# Side-chain replacements in a nanobody against a Thiomonas Sel1 repeat protein

The target is a Sel1 repeat family protein from unclassified Thiomonas.

Target sequence: MYSNGDGVPQDYAQAVSWLSKAVNQSFAPAEDALGTMYAKGLGVPQDDVIAYELYNISATNASPQHNYAAANREKLGAQMTQRQLAEGQSLTRRMLNMGILNAIKSMR

Starting nanobody, numbered sequentially along the chain: EVQLVESGGGLVQAGGSLRLSCVASGIDFEYIVVAWYRQPPGNERDWVATIFGSGIDYADSVKGRFTVSRDNAKNTLYLQMNSLEPEDTATYYCWDLNHDIWGQGTLVTVSS

The two are predicted to dock like this:
Amino acid sequence: MYSNGDGVPQDYAQAVSWLSKAVNQSFAPAEDALGTMYAKGLGVPQDDVIAYELYNISATNASPQHNYAAANREKLGAQMTQRQLAEGQSLTRRMLNMGILNAIKSMR
Amino acid sequence: EVQLVESGGGLVQAGGSLRLSCVASGIDFEYIVVAWYRQPPGNERDWVATIFGSGIDYADSVKGRFTVSRDNAKNTLYLQMNSLEPEDTATYYCWDLNHDIWGQGTLVTVSS
Repeated sequence: MYSNGDGVPQDYAQAVSWLSKAVNQSFAPAEDALGTMYAKGLGVPQDDVIAYELYNISATNASPQHNYAAANREKLGAQMTQRQLAEGQSLTRRMLNMGILNAIKSMR
Repeated sequence: EVQLVESGGGLVQAGGSLRLSCVASGIDFEYIVVAWYRQPPGNERDWVATIFGSGIDYADSVKGRFTVSRDNAKNTLYLQMNSLEPEDTATYYCWDLNHDIWGQGTLVTVSS
């Protein structure tokens, strides 16, 4: 299984790069959108644990009236194992130590 | 159900202007990341511009000529295209990145 970007559509890979800039600004909708990219494998390898944690961070930062990430987190979490949810907690610690994007890069 | 509908495309001469609209239902543009993309005939979709919060970012090829704006009351995203060139000929799409929903597109043809 190849991990390079040759098979990734150009518009999705560019969107991931650009969302990463917005995530560095702690913009809750960008965190939610990047979570969706990981949940569906759009421009990145699919990964429910990364997606869940991005939704969780976004939900913490979002307005209560328009918290799309909380709904996305609940839906994704319902299909995740307890082991995957525990892995999310480990990822949270890495995110606190090294930043969101650096922690994601440090995984595999 | 989330839907996006683009409009405002048409035929325009080089140097002219057009304003495209993207109207959303089922979501509020203010609380998502939305992008304009375009697909030239026979080519892949290219990024044009994105709006997130109060920030807007543009592709180098359109910077200074295109302006994105959002009308939250009408839940509508606009793309004002000035100084159009034949290379701007494409079908223009809006994309809700949070839900991965695309509009149907609106065709812009720029004649020389």

All structures and outcomes here are computed predictions, not measurements.

## Around the target's Phe27 and Trp18

The first variant is Phe52Tyr/Gly53Ser, in CDR2. The binder's Phe52 rests against the target's Ala22 and Phe27, while Gly53 only grazes that phenylalanine. Predicted binding is essentially unchanged, and the starting design remains the template. Both new side chains touch the target's Phe27, but the Ala22 contact disappears, so gains and losses may cancel.

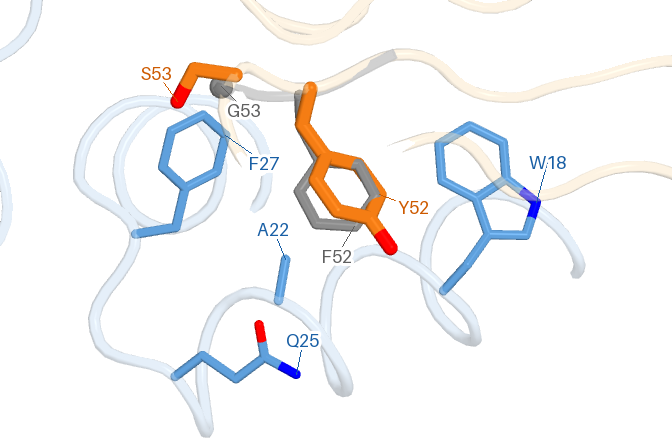
Phe52Tyr/Gly53Ser near the target's Trp18, Ala22 and Phe27, with old side chains in gray, new ones in orange and target residues in blue. Only one of the repeated predictions is pictured each time, with dashes for its possible hydrogen bonds; the description keeps to bonds found in a majority of the models.

Leu97Ile alters a CDR3 residue that lies against the target's Trp18 and Leu19. The variant is superior by the score and becomes the template. Isoleucine keeps Trp18 and trades Leu19 for the target's Ala33. It is the same size as leucine but branches closer to the backbone, a shape that probably fits this hydrophobic patch better.

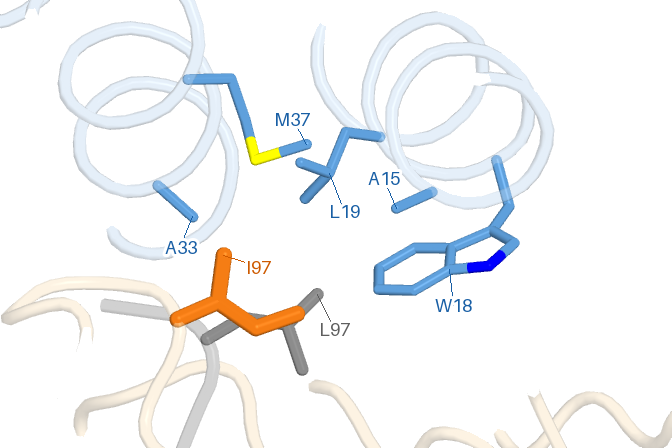
Leu97Ile beside the target's Trp18, Leu19 and Ala33.

## CDR1 and its neighbors

Asp28Glu lengthens a CDR1 residue that touches the target's His66 and hydrogen-bonds through its backbone to the target's Tyr68. The replacement is predicted to be harmless, and the template stays. Glutamate keeps both contacts and makes a hydrogen bond to His66, which apparently adds little.

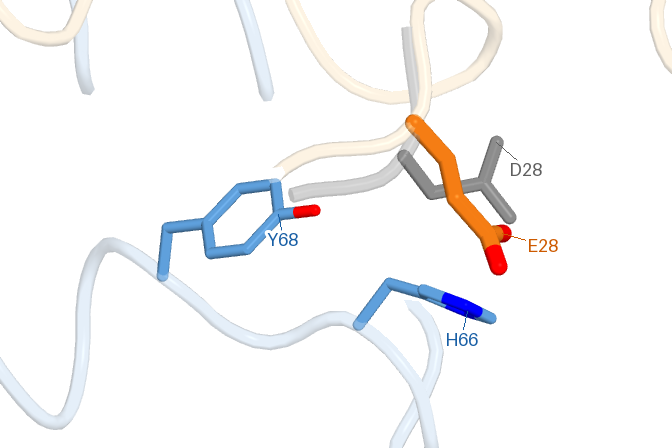
Asp28Glu with the target's His66 and Tyr68.

In Ile27Leu/Ile97Leu, the binder's Ile27 starts out against the target's Tyr68, and Ile97 against Trp18 and Ala33. The pair is expected to reduce affinity and is dropped. Leu27 finds no stable partner, Leu97 returns to Trp18 and Leu19, and several neighboring contacts fade. Undoing the earlier gain at position 97 could explain the result, so the cost of Leu27 is uncertain.

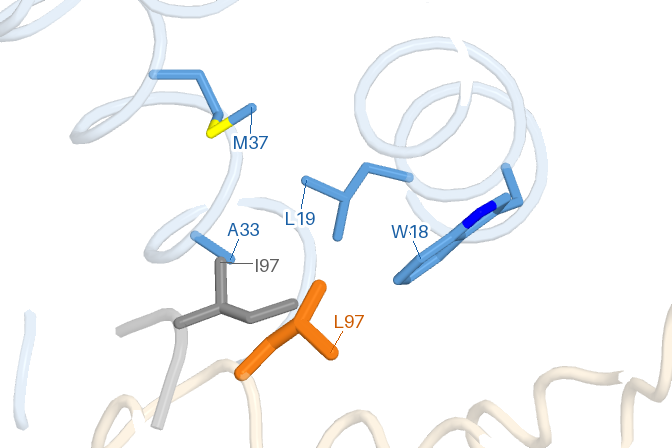
Ile97Leu among the target's Trp18, Leu19, Ala33 and Met37.

Tyr31Thr removes a CDR1 ring that leans on the target's His66. This variant is inferior by the score. Threonine touches both His66 and the target's Tyr68, but the binder's Asp28 loses its hold on those two residues and His99 leaves Tyr68. A small side chain may be a poor substitute for the ring's broad surface.

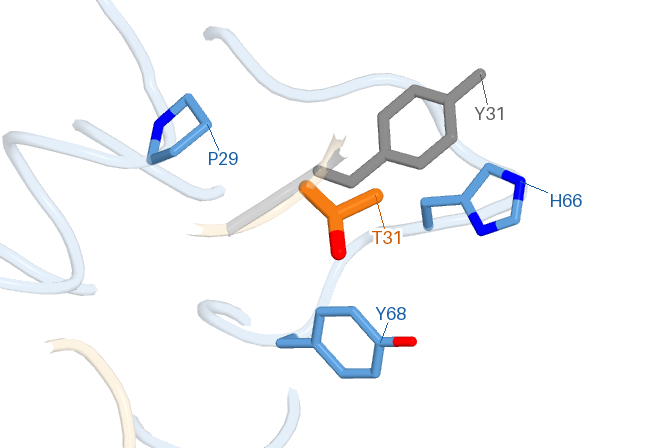
Tyr31Thr near the target's Pro29, His66 and Tyr68.

Val33Leu enlarges a binder residue nestled among the target's Trp18, Leu19, Pro29, Ala30 and Ala33. Predicted binding is reduced. Leucine reaches the target's Phe27 but gives up Trp18 and Ala33, and the binder's Ile97 also loses Trp18. The pocket seems sized for valine, with an extra carbon enough to disturb the packing around it.

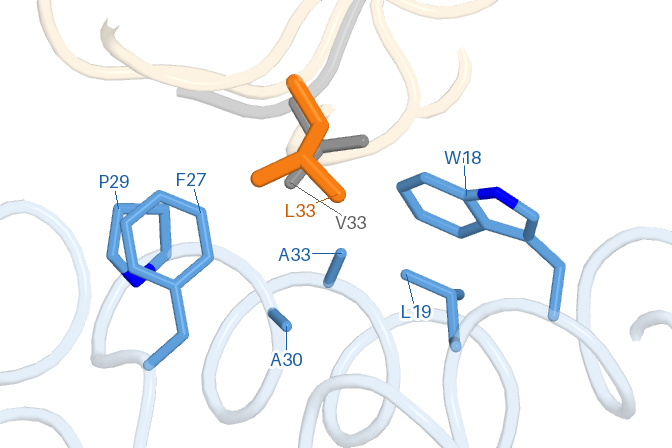
Val33Leu within the target's Trp18, Leu19, Pro29, Ala30 and Ala33, with Phe27 alongside.

Asp28Ser/Asp57Lys removes two acidic groups from the binder. Asp28 contacts the target's His66 and Tyr68, while Asp57, in CDR2, just brushes Trp18. Together the replacements are expected to enhance affinity, and both enter the template. Ser28 keeps only the backbone bond to Tyr68, and Lys57 lands near the target's Lys21, where like charges should repel. These contacts do not explain the gain, and neither replacement can be credited alone.

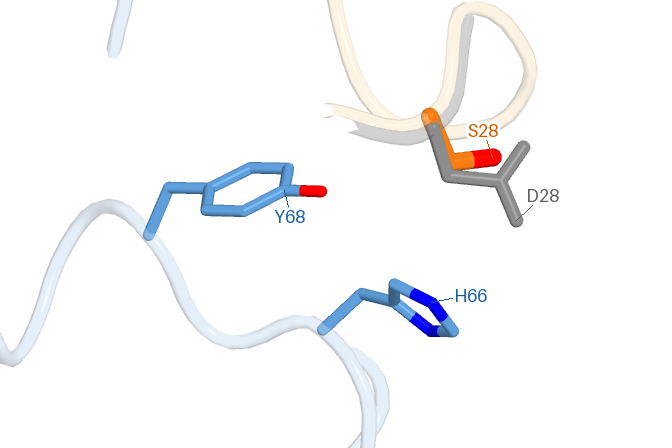
Asp28Ser beside the target's His66 and Tyr68.

## CDR3 and the rim of the interface

Ile97Met/His99Ile changes two CDR3 positions. In the current template, Ile97 sits against the target's Trp18, Ala33 and Met37, and His99 against Tyr68. The variant is far inferior by the score. The model cannot place the binder reliably, so there are no new contacts to interpret. Losing the branched shape at 97, the ring at 99, or both could be responsible.

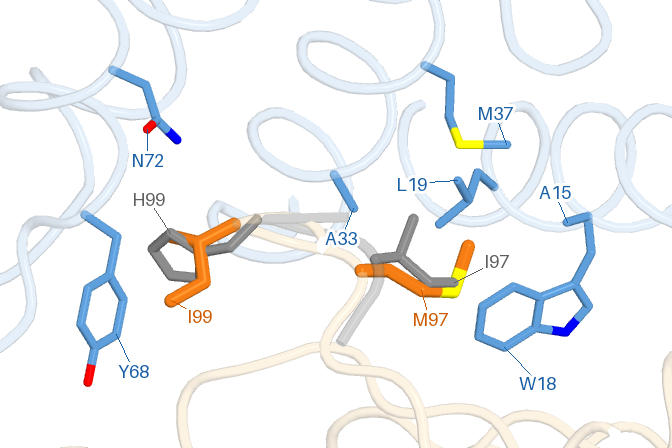
Ile97Met/His99Ile with the target's Trp18, Ala33, Met37 and Tyr68.

Gly53Asn adds a side chain where CDR2 skims the target's Phe27. It is predicted to be harmful. Asparagine does settle against that ring, but the binder's Val33 and Thr50 lose the target's Trp18, even as Lys57 gains it. The added bulk may shift how the loop sits.

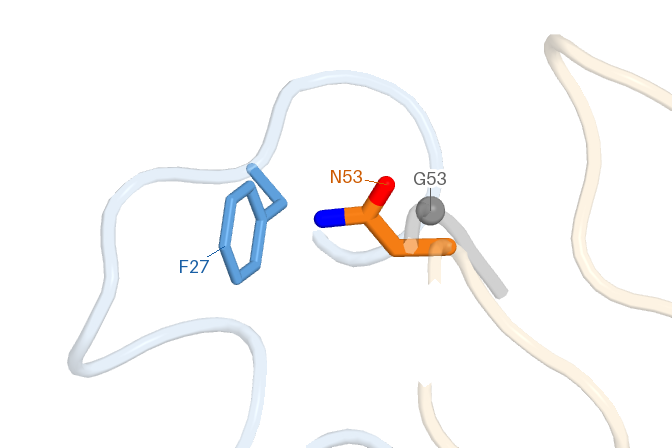
Gly53Asn next to the target's Phe27.

Tyr31Ser returns to the binder ring that covers the target's His66. Predicted binding is reduced. Serine hydrogen-bonds to His66 and touches the target's Tyr68, yet fares worse than tyrosine, as threonine does. The two results suggest that aromatic bulk is worth more here than a small polar group.

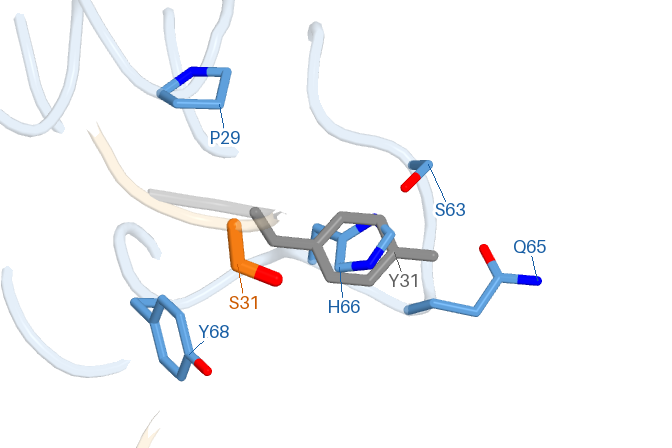
Tyr31Ser near the target's Pro29, His66 and Tyr68.

Asn98Leu replaces a well-connected CDR3 residue. Asn98 hydrogen-bonds to the target's Asp32 and the backbone of Pro29, lies against Asp32 and Ala33, and bonds to Thr36 through its own backbone. The replacement is expected to reduce affinity sharply, and no trustworthy binding arrangement emerges. Leucine is similar in size, but its side chain cannot form hydrogen bonds, which probably leaves polar target groups without a partner.

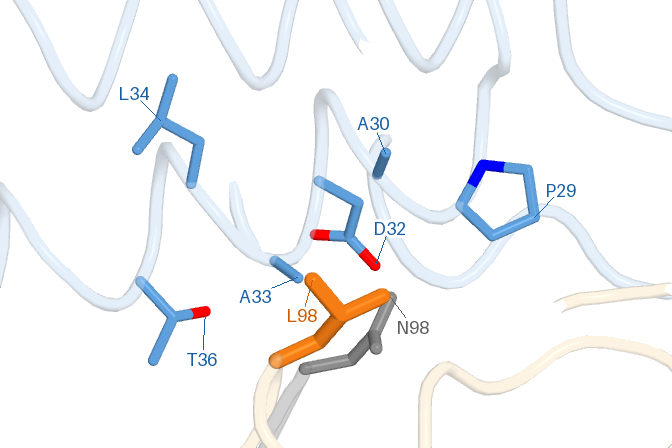
Asn98Leu laid onto the earlier design's pose, near the target's Pro29, Asp32, Ala33 and Thr36.

Gly53Glu puts a long, charged side chain at the binder's glancing contact with the target's Phe27. The variant is inferior by the score. Glutamate touches the ring, while the binder's Val33 and Ile97 come away from Trp18. Since neutral asparagine also falls short, size or the loss of glycine's flexibility is a likelier cause than charge alone.

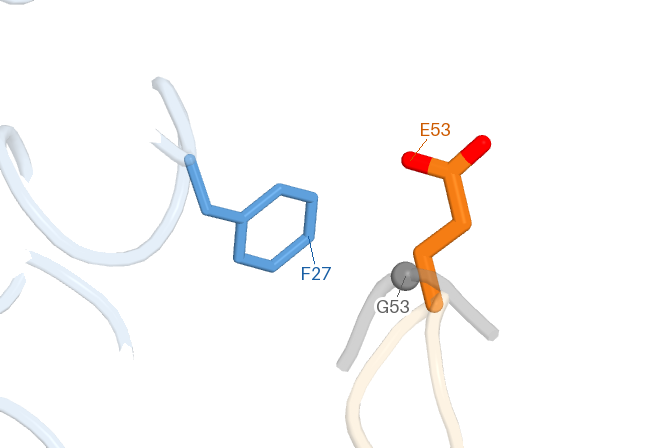
Gly53Glu next to the target's Phe27.

## Contacts with the target's Tyr68

Ile32Met/Phe52Trp alters both CDR1 and CDR2. The binder's Ile32 touches the target's Tyr68, and Phe52 touches Ala22 and Phe27. The combination is predicted to be very harmful. Both new residues keep those partners, although the binder's Ile27 slips off Tyr68 and Asn98 packs less closely against Asp32. Crowding by tryptophan is conceivable, but these modest shifts hardly explain so large a drop, and the two replacements cannot be separated.

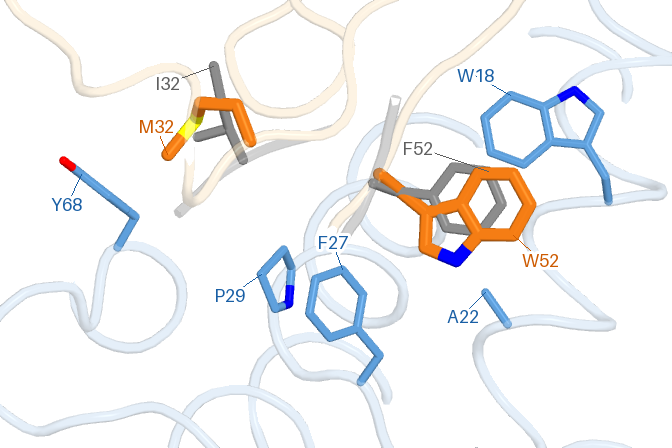
Ile32Met/Phe52Trp with the target's Ala22, Phe27 and Tyr68.

His99Phe exchanges the CDR3 ring that meets the target's Tyr68 for a nonpolar one. Predicted binding is about the same, so His99 stays. Phenylalanine makes the same contact, suggesting that a flat surface is enough and histidine's nitrogens are dispensable.

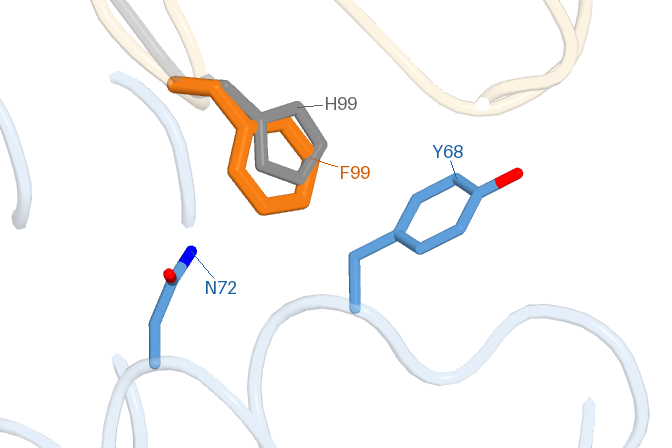
His99Phe beside the target's Tyr68 and Asn72.

Ser28Thr adds a methyl group to the CDR1 residue whose backbone bonds to the target's Tyr68. It is predicted to be harmless, and the template keeps serine. The bond survives, as it does with aspartate and glutamate. A main-chain contact would explain why this position accepts varied side chains.

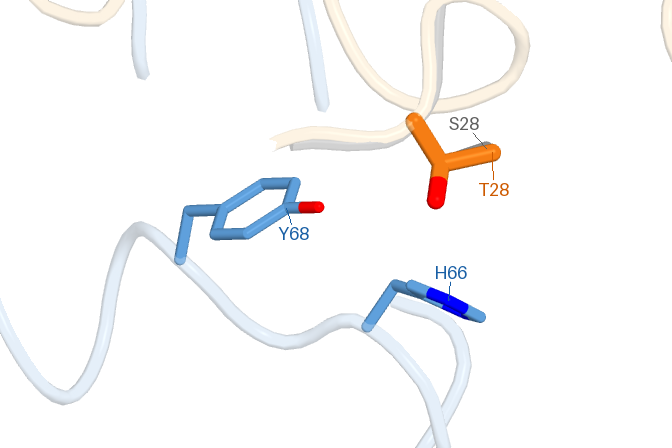
Ser28Thr with the target's His66 and Tyr68.

## CDR2 and CDR3 along the target's helices

Thr50Ile/Gly55Lys makes two replacements in CDR2, where Thr50 touches the target's Trp18 and Gly55 has no lasting contact. Predicted binding is improved, and the pair joins the template. Ile50 spans the target's Ala15 and Trp18, while Lys55 has no regular partner in this model. The binder's Lys57 moves from Lys21 onto Trp18, as Val33 and Ile97 lose that ring. A better hydrophobic fit at position 50 is plausible, but a contribution from Lys55 cannot be excluded.

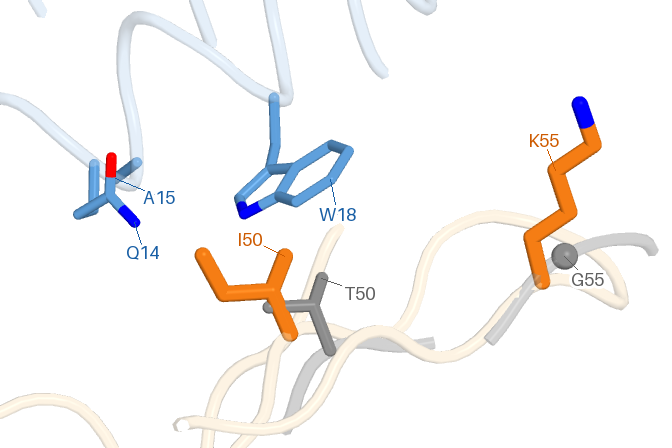
Thr50Ile/Gly55Lys near the target's Gln14, Ala15 and Trp18.

Phe52Gly strips away the binder side chain that rests on the target's Ala22 and Phe27. The variant is superior by the score and becomes the template. Glycine makes only faint contact with the target's Trp18 and Phe27, while the binder's Val33 regains Trp18 and the framework residue Trp47 loses it. Removing the ring may let the surfaces settle together more comfortably. That would fit the earlier variants with tyrosine or tryptophan here, although each carries a second replacement.

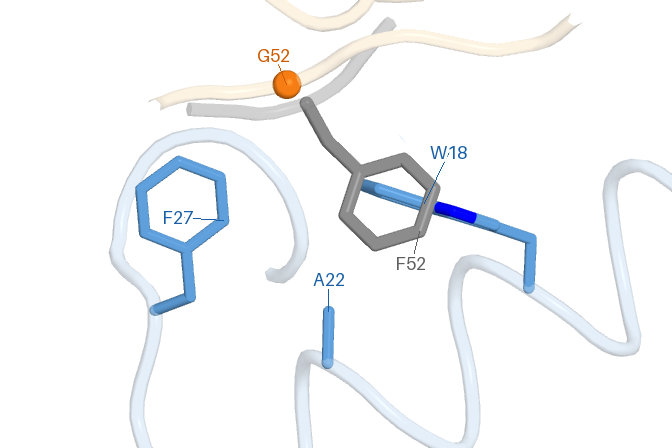
Phe52Gly with the target's Trp18, Ala22 and Phe27.

Ile51Val/Asn98Ser shortens two binder side chains. Ile51 scarcely meets the target's Trp18, whereas Asn98 bonds to Pro29, Asp32, Thr36 and, in this template, Asn72. The pair is expected to reduce affinity and is not kept. Val51 remains peripheral. Ser98 keeps the bonds to Asp32, Thr36 and Asn72, but swaps the Pro29 backbone for that of Ala33 and loses its packing. Serine's shorter reach is a likely cause, though Val51 may share responsibility.

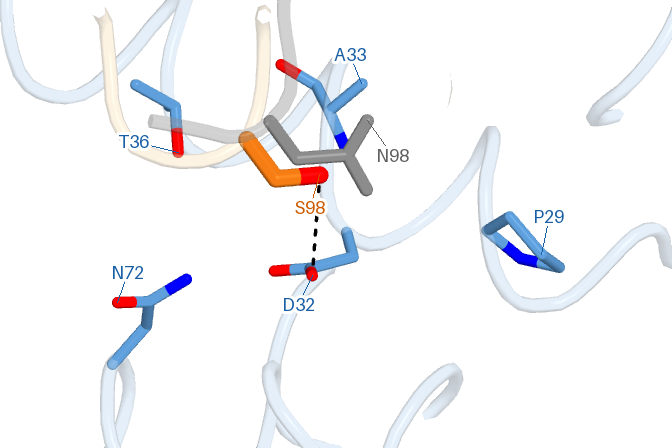
Asn98Ser among the target's Pro29, Asp32, Ala33, Thr36 and Asn72.

## The whole interface

The best design overall carries Asp28Ser/Thr50Ile/Phe52Gly/Gly55Lys/Asp57Lys/Leu97Ile. It is far superior to the starting nanobody by the score, and its interface is modelled with confidence.

Final sequence: EVQLVESGGGLVQAGGSLRLSCVASGISFEYIVVAWYRQPPGNERDWVAIIGGSKIKYADSVKGRFTVSRDNAKNTLYLQMNSLEPEDTATYYCWDINHDIWGQGTLVTVSS

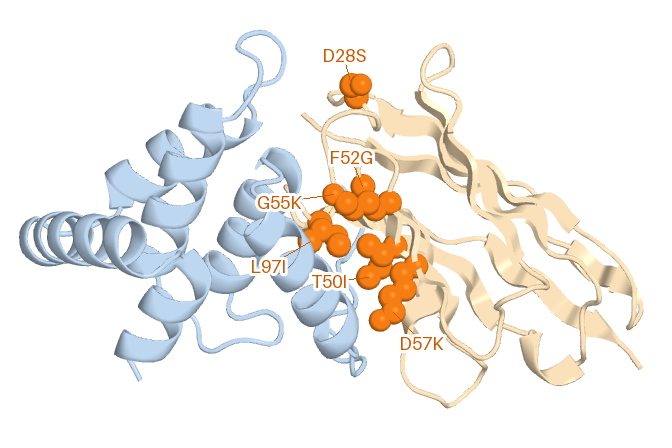
The final complex, with the target in pale blue, the binder in pale orange and side chains that differ from the start as orange spheres.

The predictions favor compact, branched hydrophobic side chains on the patch formed by the target's Ala15, Trp18, Leu19, Ala33 and Met37. That means valine at binder position 33 and isoleucine at 97, with leucine inferior at both. Isoleucine probably suits position 50 too, although it is tested only alongside Lys55, which hydrogen-bonds to the target's Gln25 in the final model. The binder's Trp95 also covers this patch, and Asp100 forms a salt bridge with the target's Lys40, but neither is varied.

Beside the target's Pro29 and Asp32, the predictions favor asparagine at binder position 98, which combines hydrogen bonds with close packing. Around the target's His66 and Tyr68, they favor tyrosine at 31, accept either histidine or phenylalanine at 99, and tolerate several small or acidic residues at 28. The binder's Ile27 and Ile32 complete the packing against Tyr68.

Near the target's Phe27, the predictions favor leaving room, with glycine at binder positions 52 and 53. The choices to avoid are a ring at 52, asparagine or glutamate at 53, a small polar residue at 31, extra bulk at 33 and, most clearly, leucine in place of the polar side chain at 98.